Client: Which surface of the target does the binder cover?

Consultant: The binder, a nanobody, lies across a patch of strands and loops on a DUF4307 domain-containing protein from Actinomycetota. The patch combines exposed backbone with hydrophobic and acidic side chains.

Client: Here is the target sequence: MSVEFDYNDRYGIKPANRWRPVALSILIAGTAWLLWAGLHHARPEITSRLISFEVSSDREIVIRYEATRRDPDRKLTCTLVARDIEKLIVGQIDDVVPAGESQINRSTPIPTRNLAATASVLRCL

And here is the starting nanobody: QVQLVETGGGLVQAGGSLRLSCAASGSIDSIKLVGWFRQAPGKEREFVATILWSNGRAYYADSVKGRFTISRDNGKNMVYLQMHSLKPEDTAIYYCAANERYNYLYDYYYDYWGQGTQVTVSS

Modelled complex:
Amino acid sequence: MSVEFDYNDRYGIKPANRWRPVALSILIAGTAWLLWAGLHHARPEITSRLISFEVSSDREIVIRYEATRRDPDRKLTCTLVARDIEKLIVGQIDDVVPAGESQINRSTPIPTRNLAATASVLRCL
Amino acid sequence: QVQLVETGGGLVQAGGSLRLSCAASGSIDSIKLVGWFRQAPGKEREFVATILWSNGRAYYADSVKGRFTISRDNGKNMVYLQMHSLKPEDTAIYYCAANERYNYLYDYYYDYWGQGTQVTVSS
């Protein structure tokens, strides 16, 4: 006699499971978006770094830098800057790297209007 | 080779003045820059000033600009560092250094060094 009422209470508990498909969908969508964002930012097409520099005169600094490109057929233009001790730009040139190798070491003179203290790679594109 | 000898160090009150001298001798024809570095106790040696041998143009660290003046004499074998408005933080061993290259910011660029002279600024 009392057993049938307990039976109906058992079948009435459905709402507790409905949030699992919604939570799973959010987790999947969130994971997919994080994977997409991670893949989008994890593989730079072009990188550059300074190796060294040598001031060859009061009007010239020679910069040695490394550049890499994912596509070796892509021409690079690297903007190189020379700065004085007050961090003002005293020379700036574009170094054009023709298509060829993916990893390139270059040694490039930068003409300056005053004695340079440092040189750097501003960007390669 | 090139030999450098510093003189003129000592004890001075804050706000006072001092002149350091650096005598260069030997085969100086290849020298491009002569400059001054300093090392306070427990700190790395830091750039103070340098003078370009060819035209006498001077270059200064920000911490000393307007207070220190680097110069050379008519004989071109003496370099001076005139220090004005001295502060206790200027207390250090001052080194004269010479370089056959034009790189000047860091001590490892310089080929020749003096023995150093102590400058102490009392408060």
């Amino acid at each position: 006699m009392s057993v049938e009422f307990d039976y109906n209470d058992r079948y009435g508990i459905k709402p507790a499971n409905r949030w699992r498909p919604v939570a799973l969908s959010i987790l999947i969508a969130g994971t997919a978006w994080l994977l997409w964002a991670g893949l989008h930012h994890a593989r730079p097409e072009i990188t550059s770094r300074l190796i060294s520099f040598e001031v060859s005169s009061d009007r010239e600094i020679v910069i040695r830098y490394e550049a890499t490109r994912r596509d070796p057929d892509r021409k690079l233009t690297c903007t190189l800057v020379a700065r004085d001790i007050e961090k003002l730009i005293v020379g700036q040139i574009d170094d054009v790297v023709p298509a060829g190798e993916s990893q390139i070491n270059r040694s490039t003179p930068i003409p300056t209007r005053n004695l340079a203290a440092t040189a750097s790679v501003l960007r390669c594109l | 080779q090139v030999q450098l000898v510093e003189t003129g160090g000592g004890l001075v009150q804050a706000g006072g003045s001092l002149r350091l001298s650096c005598a260069a001798s030997g085969s100086i024809d290849s020298i491009k820059l002569v400059g001054w570095f300093r090392q306070a106790p427990g700190k790395e040696r830091e750039f103070v000033a340098t003078i370009l041998w060819s035209n006498g143009r001077a270059y200064y660290a920000d911490s000393v600009k307007g207070r220190f003046t680097i110069s050379r004499d008519n004989g071109k074998n003496m370099v001076y560092l005139q220090m004005h408005s001295l502060k206790p933080e200027d207390t250090a061993i001052y080194y004269c250094a010479a370089n056959e290259r034009y790189n000047y910011l860091y001590d490892y660029y310089y080929d020749y060094w003096g023995q150093g002279t102590q400058v102490t600024v009392s408060s």

Consultant: Numbering runs sequentially along each chain, with no antibody scheme. All structures and outcomes here are computed, not measured, so real binding may differ.

The binder's CDR3 loop, from Tyr102 to Leu105, spans the target's Phe53 to Ser57 strand and its Ile85, Leu115 and Ala117. CDR2 reaches the target's Asp58, Asn114 and Leu115. In the binder's framework, Phe47 rests against target Ile85, and Lys65 forms a salt bridge with target Glu86. Each candidate is compared with the baseline, the leading design at that point.

Client: What do the binder substitutions L33Y and Y104S do?

Consultant: This candidate underperforms in silico. Leu33, in CDR1, only grazes the target's Leu115, while Tyr104 covers Ile85, Leu115 and Ala117. The variant has no reliable placement on the target. Serine probably leaves that hydrophobic patch uncovered, though the larger residue at 33 may contribute.

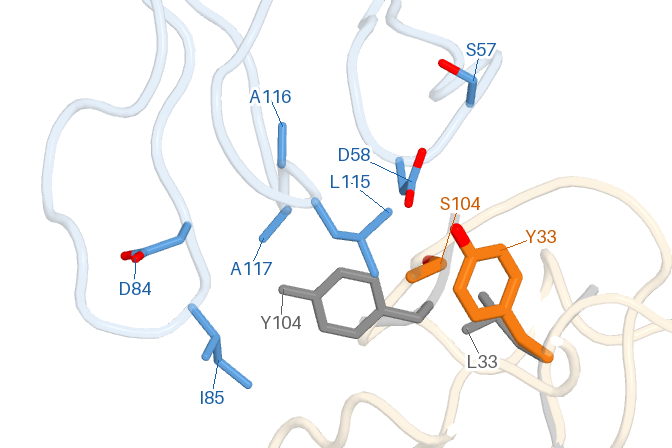
Y104S and L33Y are overlaid on the earlier pose near target Ile85, Leu115 and Ala117, with old side chains gray, new ones orange and target residues blue. Each close-up shows one of several predicted models, with close polar atoms joined by dashes; the text follows the consensus of the predictions, so the two can differ.

Client: How about Y59W with N103K?

Consultant: The pair is expected to hurt. The binder's Tyr59, in CDR2, leans on target Leu115, and its Asn103 hydrogen-bonds to the backbone of Phe53 and Val55. The new arrangement is uncertain. Lysine cannot reproduce a short amide's bonding pattern, and tryptophan adds bulk, so either could be responsible.

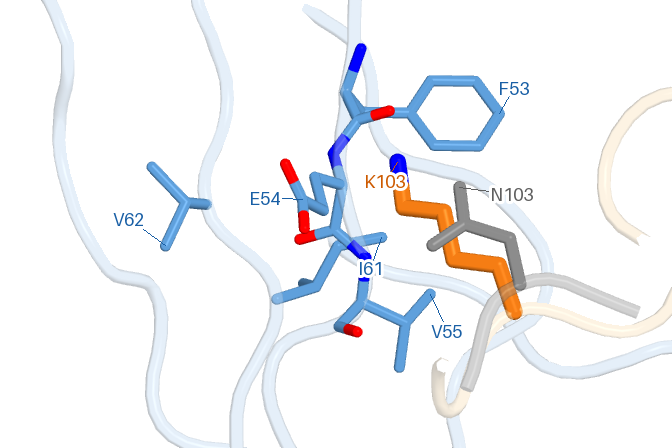
N103K is overlaid on the earlier pose beside target Phe53, Glu54 and Val55.

Client: And L33I with Y59E?

Consultant: That candidate underperforms in silico. Both original binder residues touch target Leu115, Leu33 only faintly, and the variant's position is unresolved. Putting a charge beside a hydrophobic side chain seems the likelier problem, but the substitutions are not separated.

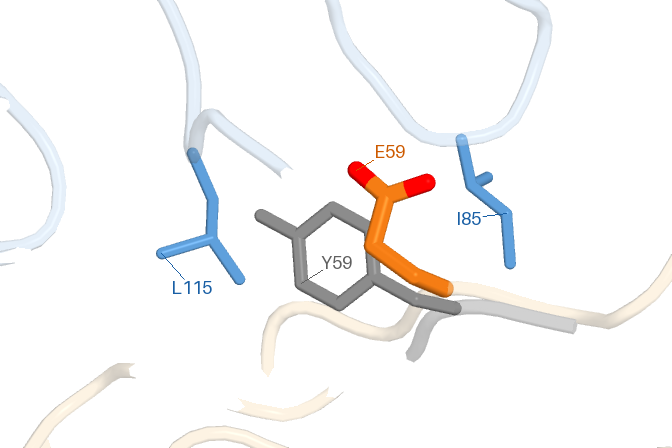
Y59E is shown with target Ile85 and Leu115.

Client: What happens with Y104M alone?

Consultant: It outperforms the starting design in silico and becomes the baseline. Methionine keeps tyrosine's contacts with target Ile85 and Leu115 but gives up Ala117. Elsewhere, the binder's Tyr109 gains a hydrogen bond to the Phe53 backbone, while its Leu52 leaves Asp58 and its Arg57 loses a hydrogen bond to Asn114. A flexible hydrophobic chain may let CDR3 settle more comfortably.

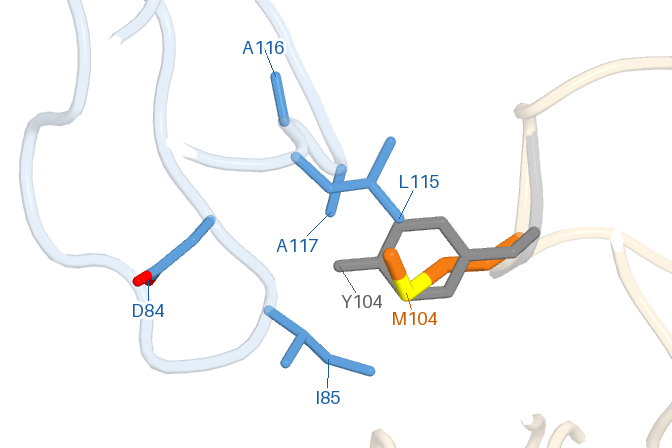
Y104M is shown among target Ile85, Leu115 and Ala117.

Client: What about M104N at the same position?

Consultant: It is expected to hurt badly. Methionine's contacts with target Ile85 and Leu115 give way to an uncertain binding arrangement. Asparagine is shorter and polar, and these nonpolar side chains offer its amide no partner, which probably explains the drop.

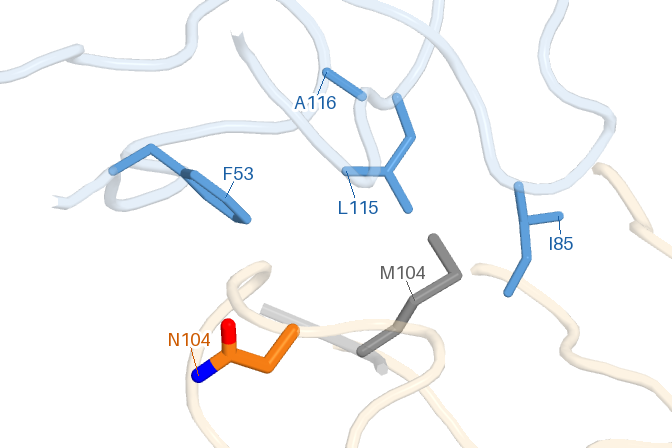
M104N is shown near target Phe53, Ile85 and Leu115.

Client: How does Y59I with N103Q fare?

Consultant: It underperforms by a wide margin in silico. In the baseline, Tyr59 touches target Ile85 and Leu115, while Asn103 lies against Glu54 and Val55 and bonds to the Val55 backbone. No dependable fit emerges for the variant. Glutamine's extra carbon could misplace the amide, or isoleucine could lack tyrosine's reach.

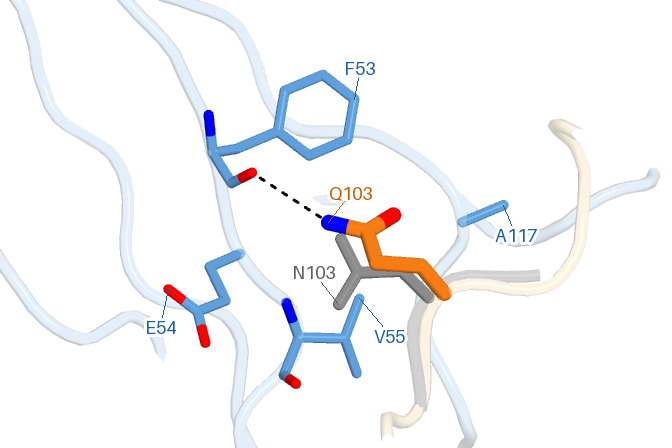
N103Q is shown beside target Phe53, Glu54 and Val55.

Client: What does Y102N do?

Consultant: A large setback: it is expected to hurt. The binder's Tyr102 lies across target Val55, Ser56, Ser57 and Leu115, whereas the asparagine variant cannot be placed with confidence. A small polar group presumably covers Val55 and Leu115 poorly.

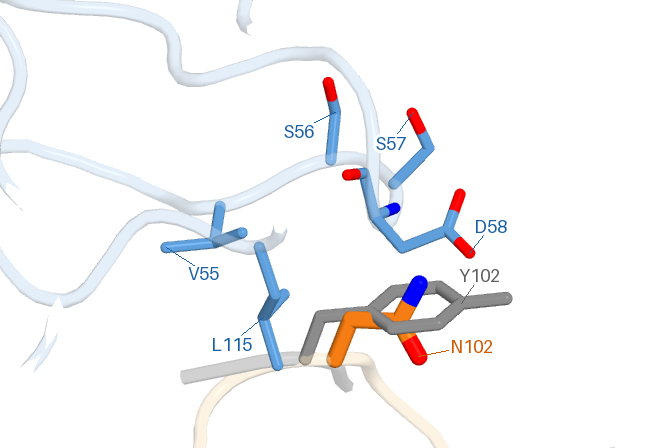
Y102N is overlaid on the earlier pose near target Val55, Ser56, Ser57 and Leu115.

Client: And Y102L together with Y106R?

Consultant: This candidate outperforms the baseline in silico, so both substitutions carry forward. Leu102 retains target Val55, Ser57 and Leu115 and loses Ser56, suggesting that hydrophobic cover matters more here than a ring. The binder's Tyr106 only skims Phe53, and arginine has no lasting contact. Tyr109 also loses its hydrogen bond to Phe53. Neither substitution can be credited alone.

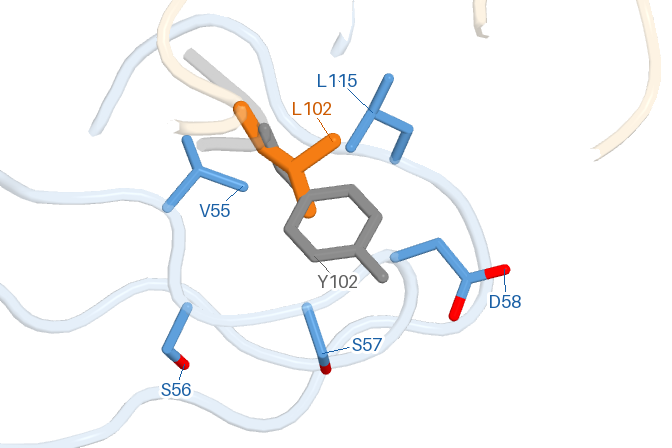
Y102L is shown with target Val55, Ser56, Ser57 and Leu115.

Client: What is the effect of Y109I?

Consultant: It is expected to hurt considerably. Even without its hydrogen bond, the binder's Tyr109, in CDR3, rests against target Phe53. Isoleucine makes no persistent contact with the target, perhaps because it lacks the reach and flat face that let one aromatic ring meet another.

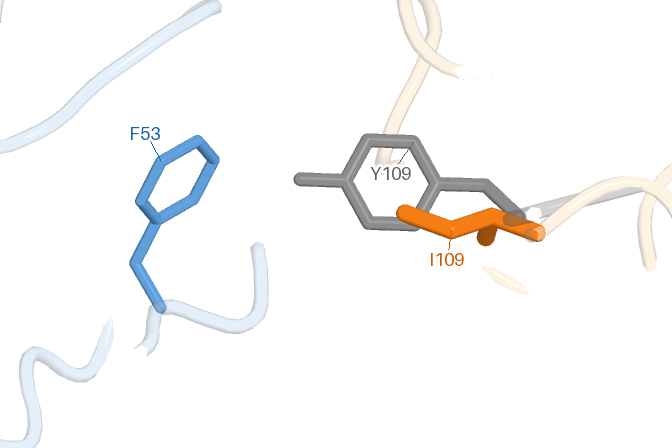
Y109I is shown with target Phe53.

Client: How about L102I?

Consultant: In silico, it underperforms severely. Leucine fits against target Val55, Ser57 and Leu115, but its isomer leaves the complex poorly defined. Hydrophobicity hardly changes, so shape is the likely cause. Isoleucine branches right next to the backbone, whereas leucine and tyrosine branch one carbon farther out.

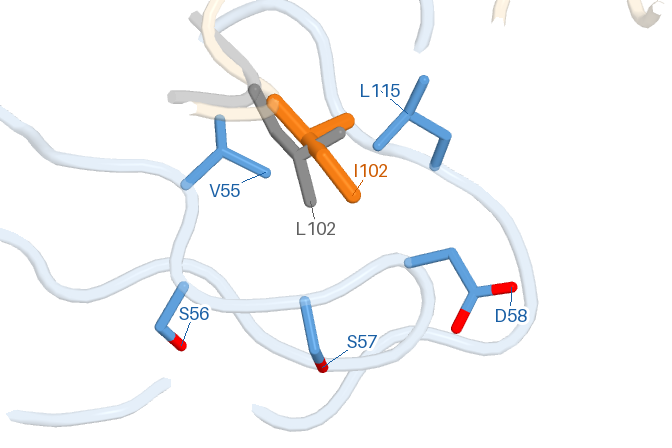
L102I is overlaid on the earlier pose near target Val55, Ser57 and Leu115.

Client: And Y109P?

Consultant: Proline there is expected to hurt greatly. The ring that meets target Phe53 is gone, and the binder's placement becomes unreliable. Proline also restricts the backbone and removes its amide hydrogen, which may distort CDR3.

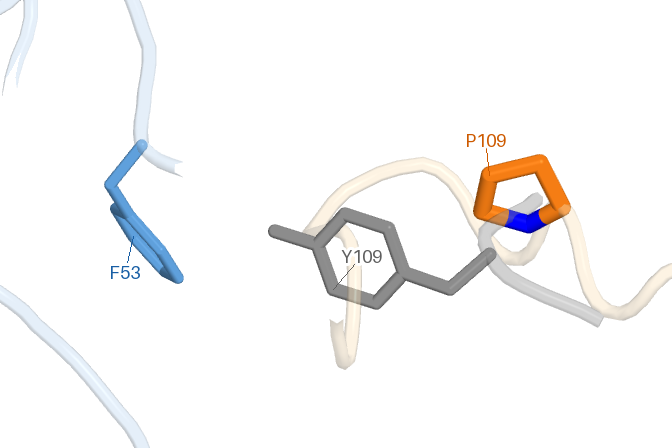
Y109P is overlaid on the earlier pose beside target Phe53.

Client: What comes of N103W with Y109V?

Consultant: The candidate heavily underperforms in silico. It replaces both the asparagine that bonds to the target's Phe53 and Val55 backbone and the tyrosine that touches Phe53, and no clear arrangement results. Tryptophan may crowd the strand, and valine may fall short as isoleucine seems to.

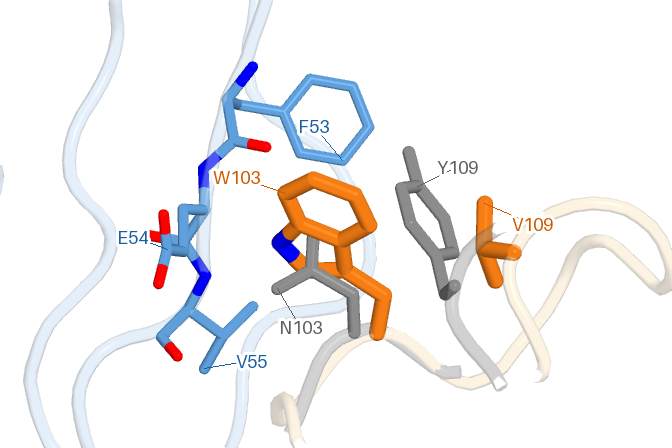
N103W and Y109V are shown with target Phe53, Glu54 and Val55.

Client: How do M104K and L105M do together?

Consultant: They are expected to hurt substantially. The binder's Met104 and Leu105 share target Ile85, with the first also touching Leu115 and the second Ala117. The variant's contacts are uncertain. Lysine resembles methionine in shape but brings a charge to a hydrophobic patch, a plausible cause that cannot be separated from the change at 105.

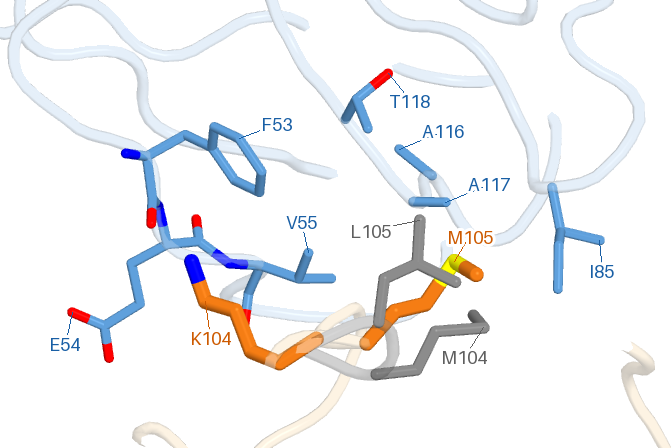
M104K and L105M are overlaid on the earlier pose near target Ile85, Ala116 and Ala117.

Client: What about L105K by itself?

Consultant: It underperforms sharply in silico. Leucine nestles against target Ile85 and Ala117, and with lysine the model finds no convincing fit. Burying a charge there would probably cost it contact with water without supplying a partner.

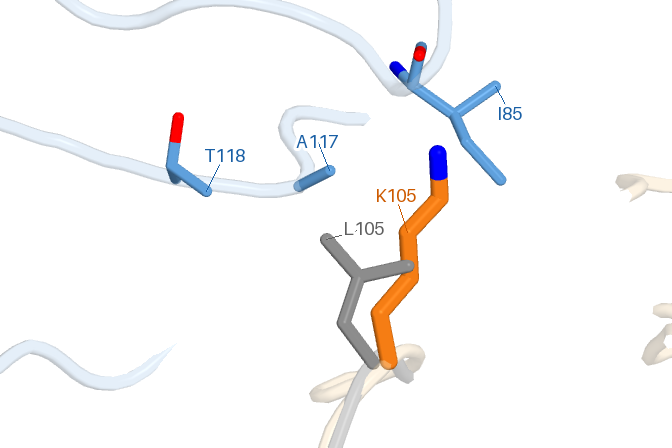
L105K is overlaid on the earlier pose near target Ile85, Ala117 and Thr118.

Client: And M104Y with L105Y?

Consultant: Together they are expected to hurt a great deal. Methionine and leucine cover target Ile85, Leu115 and Ala117, while the version with tyrosines has no trustworthy placement. Tyr104 is accommodated in the starting design, so Tyr105 or crowding between adjacent rings may be the difficulty. Reversing the helpful Y104M could add to it.

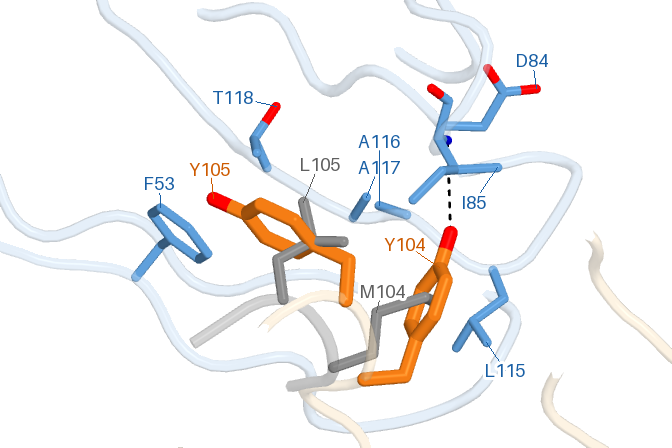
M104Y and L105Y are shown near target Ile85, Leu115 and Ala117.

Client: What does N103F with L105I give?

Consultant: A candidate that underperforms markedly in silico, with its position on the target unresolved. Phenylalanine's side chain cannot make Asn103's hydrogen bonds to the target's Phe53 and Val55 backbone. Isoleucine also changes the shape presented to Ile85 and Ala117, so both may play a part.

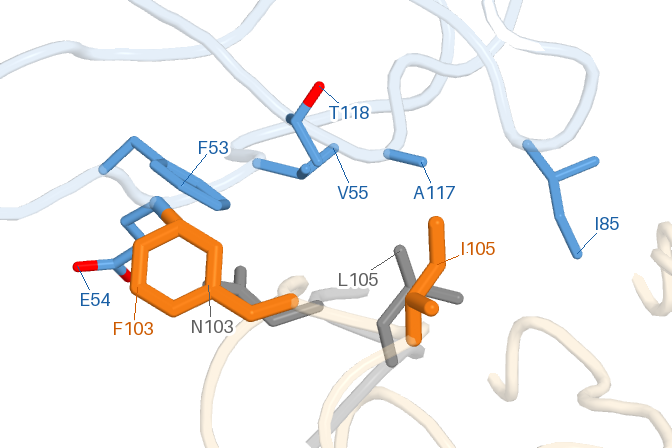
N103F and L105I are shown near target Phe53, Val55, Ile85 and Ala117.

Client: How about N103V with M104I?

Consultant: This pair is expected to hurt badly, and its interface cannot be read reliably. Valine removes the amide that bonds to the target strand, and isoleucine may not reach Ile85 and Leu115 as methionine does. Adjacent residues that both branch near the backbone could also stiffen the loop.

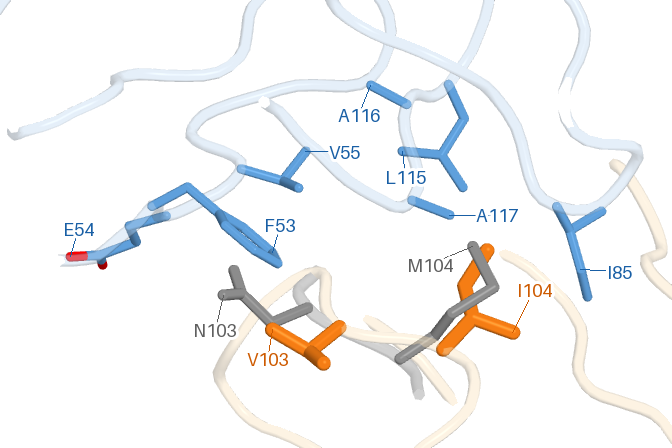
N103V and M104I are shown near target Phe53, Val55, Ile85 and Leu115.

Client: What happens with R57K and E100R?

Consultant: The candidate outperforms the baseline in silico, and both substitutions are kept. The binder's Arg57, in CDR2, just brushes target Asn114, and lysine has no consistent contact. Position 100, in CDR3, makes none as either glutamate or arginine. The contacts do not explain the gain.

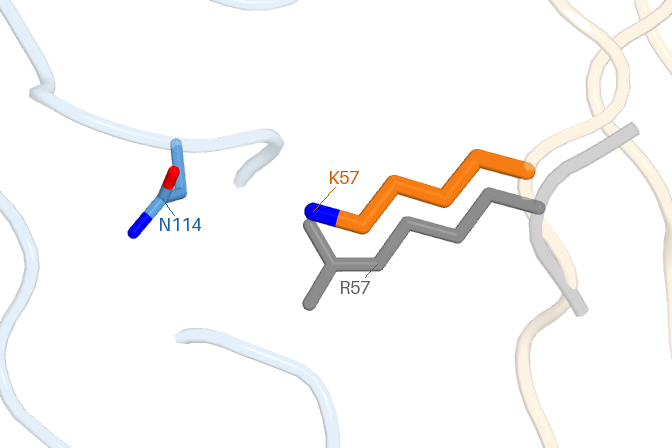
R57K is shown with target Asn114.

Client: Which design comes out best overall?

Consultant: The one carrying R57K, E100R, Y102L, Y104M and Y106R. It far outperforms the starting design in silico, although its predicted interface is only moderately confident.

Its sequence is: QVQLVETGGGLVQAGGSLRLSCAASGSIDSIKLVGWFRQAPGKEREFVATILWSNGKAYYADSVKGRFTISRDNGKNMVYLQMHSLKPEDTAIYYCAANRRLNMLRDYYYDYWGQGTQVTVSS

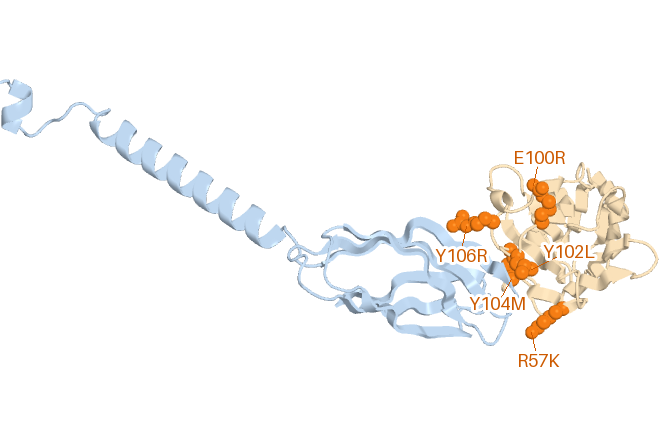
The final complex shows the target in pale blue and the binder in pale orange, with side chains that differ from the start as orange spheres.

Client: So what does this target want from a binder?

Consultant: The predictions favor a closely fitted hydrophobic stretch of CDR3 around a polar anchor. Leucine at binder position 102 covers target Val55, Ser57 and Leu115, methionine at 104 covers Ile85 and Leu115, and leucine at 105 covers Ile85 and Ala117. Asn103 bonds to the backbone of Phe53 and Val55. Every candidate replacing it underperforms, though each also carries another substitution.

Around that core, the favored design keeps the binder's Phe47 against Ile85, Tyr59 against Ile85 and Leu115, and Lys65 paired with Glu86. Tyr109 also seems worth keeping: both single replacements are expected to hurt greatly, although its contact with Phe53 is not among those that define the final interface.

The predictions argue against asparagine at 102 or 104, lysine at 105, and isoleucine or proline at 109. Nor is any hydrophobic residue enough, since even isoleucine for leucine at 102 is strongly disfavored. They favor nonpolar side chains of the right shape over the target's hydrophobic patch, with a short amide facing its exposed backbone.